Minibinder variants against a DinB family protein

The target was a DinB family protein from Candidatus Thorarchaeota.

Target sequence: MSKLSKILVEMFKRESEQARFVLEAAKDAEVKFSPYEGMRSLLDLVNHLAQIPIIDFKFYTKEFETFEQVQEWEKKLRRSDIPKLLDVFDDGVKTIMKYIENLSDAEILKNNLKAFYEQGPDKNWAQYLPDTTTHLAMHKMQLWMYLKLAGVPVSMWTYYGVPR

Starting binder sequence: SALENVKKSAIQIVKSYAKKDGDDDSDDELREIGEEIVELAVKKGLLDVSSDNKYRQLINLFDQFESPKALLKFLKQ

Predicted complex (target, then binder):
């Protein structure tokens, strides 16, 4: 791996592994749980989290041109079963890892990416991969809090992805 | 301007939710919802349109709520 690829991938991999631990813990929770009026259900949140890797990848690589296309993929990837959501998550992480690991520093810095909902010039993987890493971290924390509030006995060990 | 660009993106998002949900609101009503969400989010410090990640912030706001109307109701509190 190139130097920049290694740095970006290590950060993404760490957050993905931690998010996966929290996602797996959701199997113990009531899927209709919601902590506040107007917030999505636990089932919707775990589907969103599981889909982040592949959906963000498709946004950045210009595979989506409309939100209708995004919604079609979200329906296709939706699962009611946590183990199957882990498969969706793992496939998305693998897609990103295989793509980024083979890029040179010059290719990572090439401005050929853009989510269609952004106004402005093309961006590069050094800009977008950290956005996905942050996206995972935010929903990882959100899911951990949902599980805690729903009565699942999650801990800081769950949150950081430390095996017990 | 950066504010107007973020509003354009928000309106696209609101319109896509309305289409998915079968909402009969007019284009003018959907535009007003999108604009008001952005204005209130900026006013409350939940969205920084000068930030390099302003579109991530925008998507994250919508992602937390079951609908744009639920998000708008939250912002009006």
């Amino acid at each position: 791996m190139s130097k920049l690829s290694k740095i970006l991938v290590e950060m993404f991999k760490r957050e993905s592994e931690q998010a996966r631990f929290v996602l797996e813990a959701a199997k113990d929770a009531e899927v209709k749980f919601s902590p506040y009026e107007g917030m999505r259900s636990l089932l919707d949140l775990v589907n969103h989290l599981a889909q982040i890797p592949i959906i963000d990848f498709k946004f950045y690589t210009k595979e989506f041109e409309t939100f209708e296309q995004v919604q079609e993929w979200e329906k296709k990837l939706r699962r009611s079963d946590i183990p199957k959501l882990l498969d969706v998550f793992d496939d998305g992480v693998k897609t990103i890892m295989k793509y980024i690991e083979n890029l040179s520093d010059a290719e990572i810095l090439k401005n050929n990416l853009k989510a269609f909902y952004e106004q402005g010039p093309d961006k590069n993987w050094a800009q977008y991969l950290p956005d996905t890493t942050t996206h995972l971290a935010m929903h990882k924390m959100q899911l951990w809090m949902y599980l805690k509030l729903a009565g699942v006995p999650v801990s800081m060990w769950t949150y950081y992805g430390v095996p017990r | 301007s950066a504010l107007e660009n973020v509003k354009k993106s928000a309106i696209q998002i609101v319109k896509s939710y309305a289409k998915k949900d079968g909402d009969d609101d007019s284009d003018d009503e959907l535009r007003e919802i999108g604009e008001e969400i952005v204005e209130l989010a900026v006013k409350k410090g939940l969205l920084d349109v000068s930030s390099d990640n302003k579109y991530r912030q925008l998507i994250n706001l919508f992602d937390q709520f079951e609908s744009p109307k639920a998000l708008l109701k939250f912002l009006k509190q």

All structures and binding outcomes described here were predicted by computer, and none was measured.

The first mutant, E66Q, left predicted binding about the same. In a binder loop, Glu66 lay against target Gly38 and shared a backbone hydrogen bond with it. Gln66 did likewise and added a hydrogen bond to the backbone of target Met39, without evident benefit. The starting design remained the template, the best design so far and the base for the next mutant.

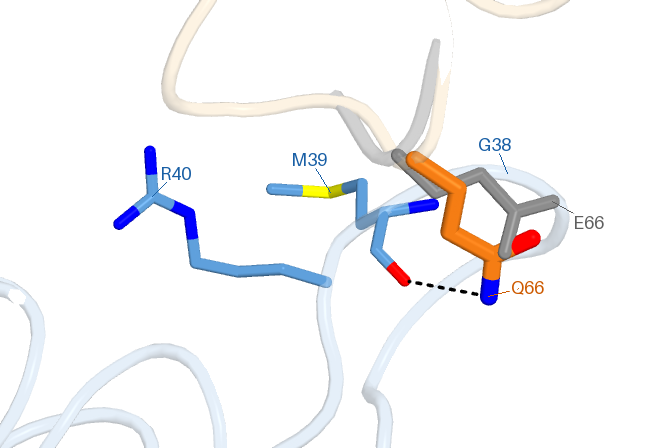
E66Q beside target Gly38, Met39 and Arg40, with the old side chain in gray, the new one in orange and target residues in blue. The close-ups each come from a single predicted structure, whose polar contacts are dashed; the text counts only contacts that most of the models share.

With S16A and Y17E, the modelled interface improved. In binder helix 1, Ala16 kept the serine's contact with target Phe67 and gained a backbone hydrogen bond to target Gln71. Glu17 also bonded to Gln71, whereas Tyr17 had had no lasting partner. Elsewhere, binder Arg56 gained a salt bridge to target Asp131, while binder Lys19 lost its bridge to target Glu68. Alanine's preference for helices may have helped, but neither mutation was tested alone. This mutant became the template.

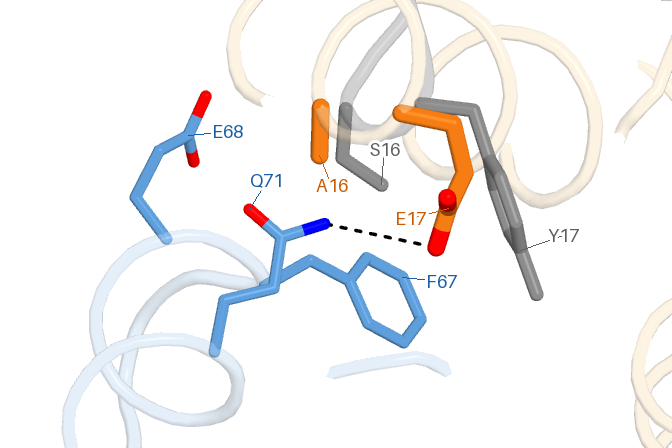
S16A and Y17E with target Phe67, Glu68 and Gln71.

E66K made little difference to the prediction. Like glutamate, lysine rested on target Gly38 and kept the backbone hydrogen bond. A contact made through the main chain would explain why even a charge reversal was tolerated. The template was unchanged.

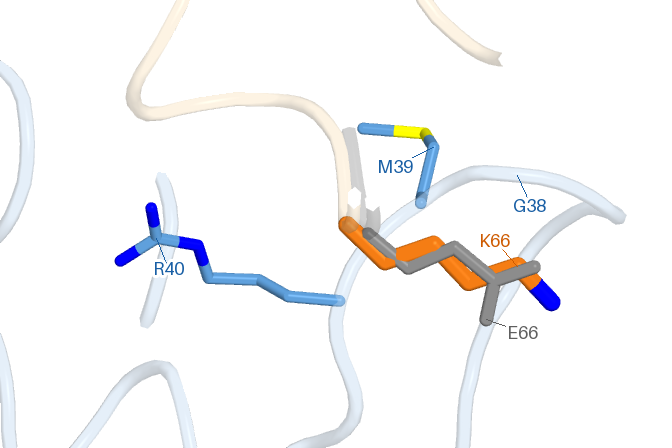
E66K near target Gly38, Met39 and Arg40.

The combination of I13M, E17Y and Q64Y came out level with the template in the prediction. Met13 touched target Phe67 as isoleucine had, and the restored Tyr17 gave up the hydrogen bond to target Gln71. In binder helix 3, Tyr64 kept the backbone bond to target Arg40 and added packing against target Met138 and Gln142. Gains and losses may have cancelled, or each may have been small. None of these mutations was kept.

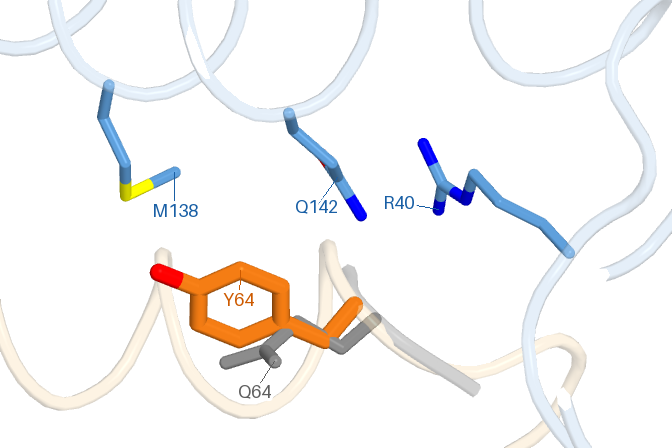
Q64Y with target Arg40, Met138 and Gln142.

S9I produced a large predicted gain. Ser9 in binder helix 1 had formed a hydrogen bond to the backbone of target Tyr117, while Ile9 instead settled against both Tyr117 and target Phe67. A branched hydrocarbon side chain suits aromatic neighbors, so covering this nonpolar patch was probably worth more than the polar bond. The gain came despite the loss of a salt bridge between binder Asp63 and target Arg40. S9I was carried into the template.

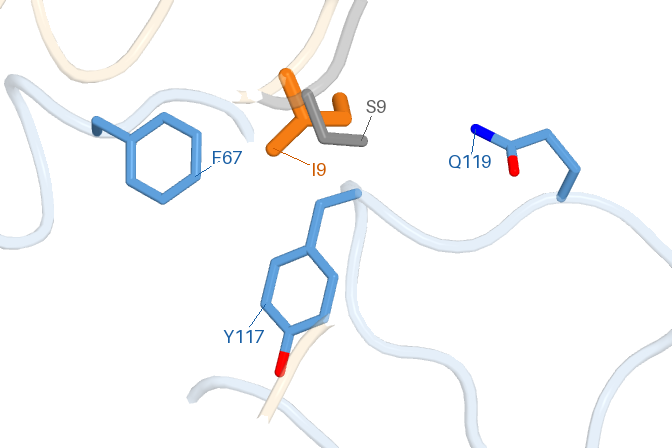
S9I with target Phe67, Tyr117 and Gln119.

The mutant carrying Q12L, E66K and A70K was predicted to bind better. Leu12 took over glutamine's contact with target Phe67, offering the ring a more hydrophobic partner on helix 1. Lys66 extended the loop's packing from target Gly38 to Met39, and Lys70 in helix 4 touched Gly38 as alanine had. Binder Lys19 also regained its salt bridge to target Glu68. E66K had been neutral on an earlier template, which suggested a role for the other mutations without settling the credit. All three entered the template.

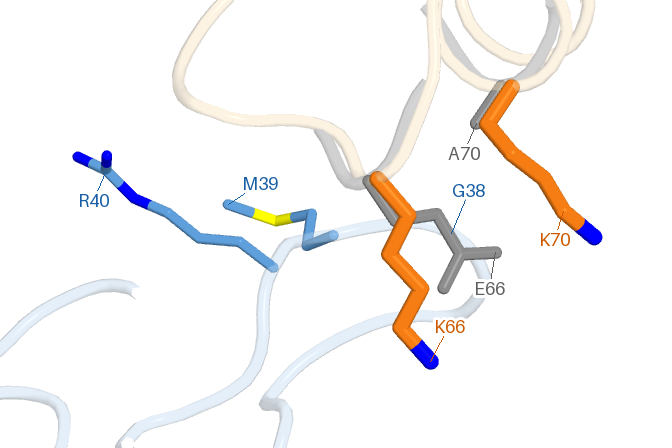
E66K and A70K beside target Gly38, Met39 and Arg40.

Together, D52S, I59K and F74W brought no clear change in the modelled interaction. Binder loop position 52 only grazed target Lys123 as either aspartate or serine. In helix 3, Lys59 preserved isoleucine's packing against target Tyr117, plausibly through its long aliphatic stem, and added a hydrogen bond to it. In helix 4, Trp74 made only marginal contact with target Tyr36, where phenylalanine had packed. The template stayed as it was.

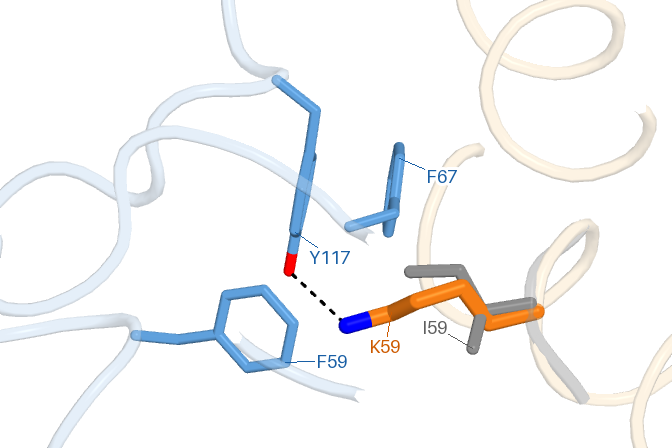
I59K with target Phe59, Phe67 and Tyr117.

The modelled interaction got weaker with R56V. From binder helix 3, Arg56 had formed salt bridges with target Asp56 and Asp131, hydrogen-bonded to target Tyr60 and His135, and lain against that histidine. Valine held no stable contact with the target. It was presumably too short to reach this acidic, polar site, and it had no charge or side-chain donor to offer. The template retained arginine.

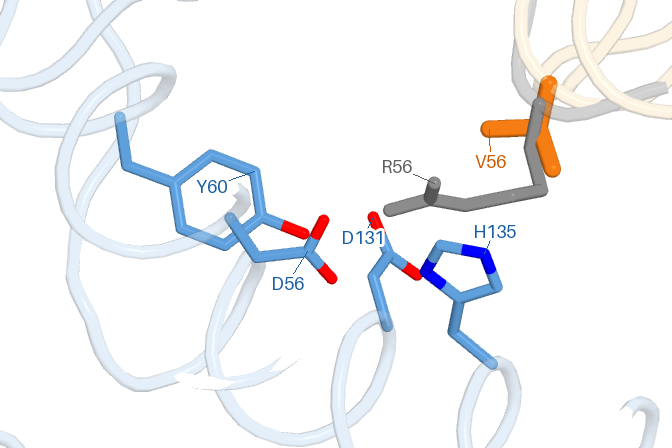
R56V with target Asp56, Tyr60, Asp131 and His135.

L12R paired with F65L came out far behind in the prediction. Arg12 still touched target Phe67, and it also reached target Phe116 and bonded to the backbone of target Glu65. In the binder loop, Leu65 met target Gly38 and Met39 just as phenylalanine had. Elsewhere, some contacts formed and others broke, including the hydrogen bond from binder Tyr55 to target Gln119. The contacts did not readily explain so large a loss. A charge beside the aromatic patch or a smaller loop side chain could have contributed. The mutant was set aside.

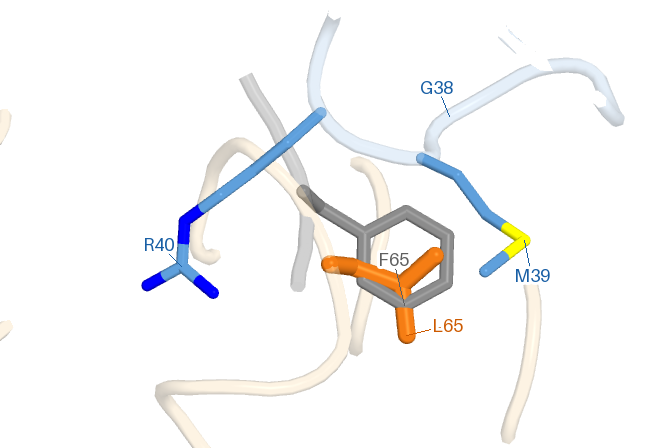
F65L beside target Gly38, Met39 and Arg40.

Under Q64E and K66W, the modelled interface deteriorated sharply. Glu64 kept glutamine's hydrogen bonds to target Arg40 and Gln142 and even added a salt bridge to Arg40. Trp66 held on to target Gly38 but lost lysine's contact with target Met39. Partly burying a carboxylate can cost more than a salt bridge returns, and tryptophan may have fitted the loop poorly, but the contacts established neither explanation. Both mutations were dropped.

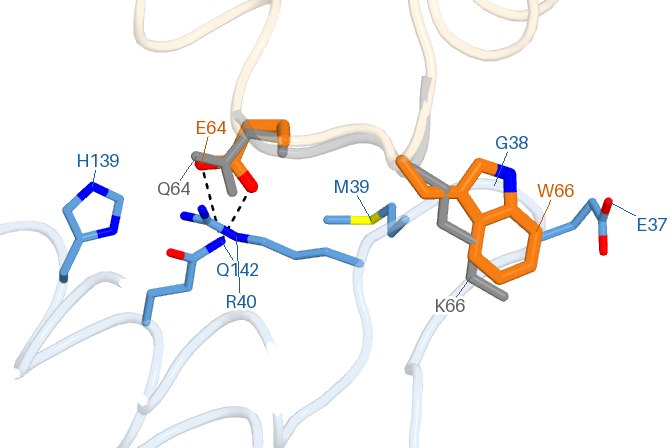
Q64E and K66W with target Glu37, Gly38, Met39, Arg40, His139 and Gln142.

A16M with R56Y gave a large predicted loss. The binder could no longer be placed reliably on the target, so no new contacts could be read. In the template, Ala16 sat close against target Phe67 and Glu68, where methionine might have lacked room. Tyrosine at binder position 56 could not have replaced arginine's salt bridges, a shortcoming it shared with valine. Either mutation or both could have been responsible, and neither was kept.

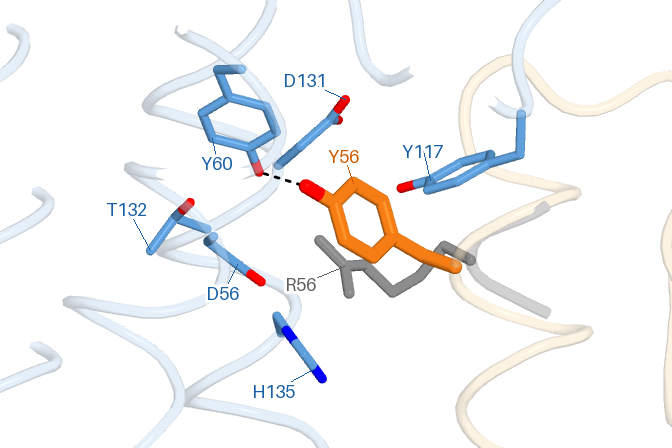
R56Y with target Asp56, Tyr60, Tyr117, Asp131, Thr132 and His135.

The Y55T and F65Y mutant was predicted to bind far worse. Tyr55 in binder helix 3 had spread across the target loop of Tyr117, Glu118 and Gln119, hydrogen-bonding to Gln119, while the smaller threonine reached only Tyr117. Tyr65 stayed on target Met39 but left Gly38, and binder Phe74 and Gln77 both lost hold of target Tyr36. Thinner contact with both target loops was a likely cause, though the share of each mutation was unknown. The template did not change.

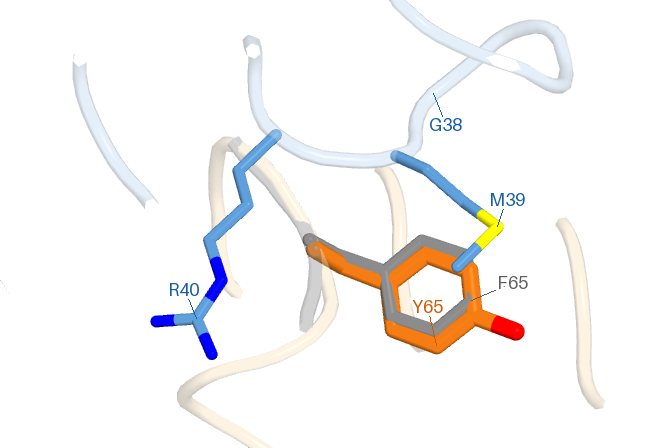
F65Y near target Gly38, Met39 and Arg40.

On its own, F65T came out behind in the prediction. Threonine only skimmed target Gly38, Met39 and Arg40, whereas the phenyl ring had rested on Gly38 and Met39. Binder Gln77 also lost its hydrogen bond to target Tyr36. This single mutation suggested that the loop benefited from phenylalanine's broad nonpolar face, and Phe65 stayed in the template.

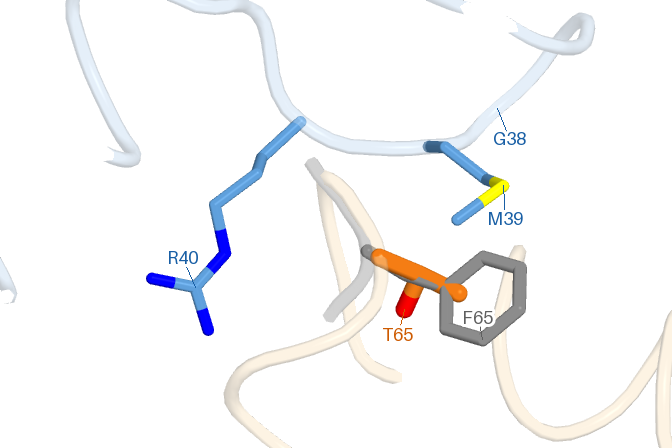
F65T with target Gly38, Met39 and Arg40.

Predicted binding held steady with D63T. In this template, Asp63 of binder helix 3 bonded to target Arg40 through its own backbone, and threonine did the same, which probably explained the tolerance. The salt bridge between binder Lys19 and target Glu68 disappeared at no apparent cost. The mutation was not adopted.

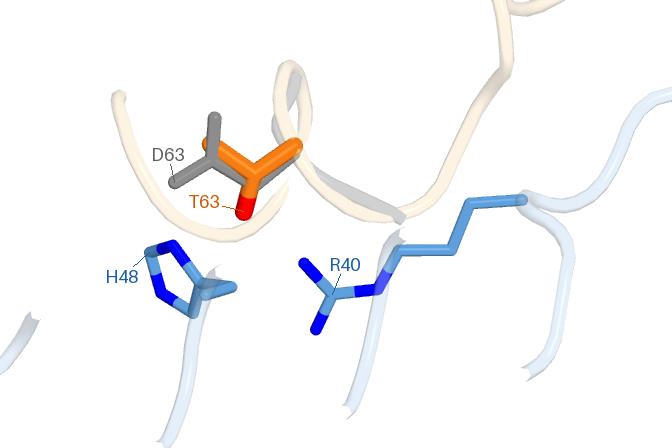
D63T beside target Arg40 and His48.

N5L and Q64M together led to a predicted loss. Leu5 in binder helix 1 lay against target Gln119, as asparagine had. Met64 kept the backbone bond to target Arg40 but lost glutamine's hydrogen bond to target Gln142, and the binder's Lys19 salt bridge again broke. Both mutations put a nonpolar side chain beside a target glutamine, which may have been the liability, but their effects were not separated. The template was retained.

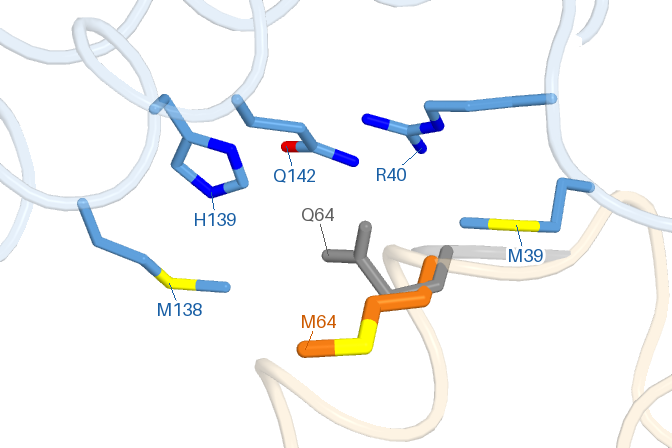
Q64M with target Met39, Arg40, Met138, His139 and Gln142.

The best design overall carried S9I, Q12L, S16A, Y17E, E66K and A70K. It was predicted to bind far better than the starting design, and its interface was modelled with confidence.

Final binder sequence: SALENVKKIAILIVKAEAKKDGDDDSDDELREIGEEIVELAVKKGLLDVSSDNKYRQLINLFDQFKSPKKLLKFLKQ

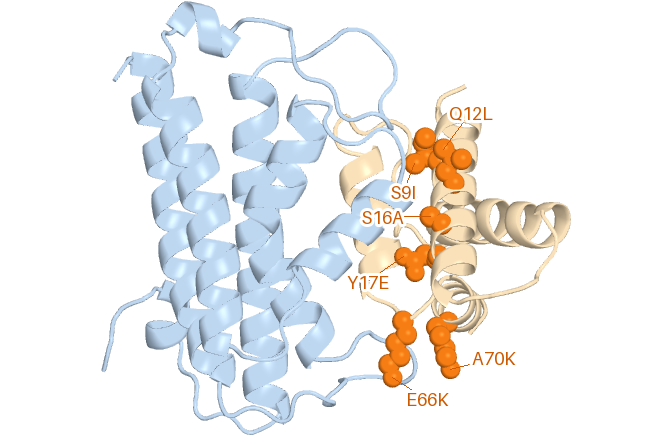
The whole final complex, with the target in pale blue, the binder in pale orange and side chains that differ from the start as orange spheres.

Against this target, the predictions favored a nonpolar face on binder helix 1 covering target Phe67 and Tyr117. Ile9 had the clearest support, while Leu12, the small Ala16 and the polar Glu17 arrived in beneficial combinations. On binder helix 3, they favored a long, positively charged arginine at position 56 for target Asp56 and Asp131. Less direct evidence, from paired mutations, supported a broad tyrosine at 55 along the target's Tyr117 loop and a neutral, polar glutamine at 64 beside target Gln142. In the binder loop, phenylalanine was preferred at 65, against target Gly38 and Met39.

Binder positions that bonded through their backbone allowed more freedom, with aspartate or threonine accepted at 63 and glutamate, glutamine or lysine at 66. The predictions argued against replacing binder Arg56 or shrinking Phe65. They also suggested caution with Leu5, Arg12, Met16, Thr55, Glu64, Met64, Leu65, Tyr65 and Trp66 in the binder, each of which appeared only in a losing pair. An added hydrogen bond or salt bridge was not in itself a reliable sign of better predicted binding.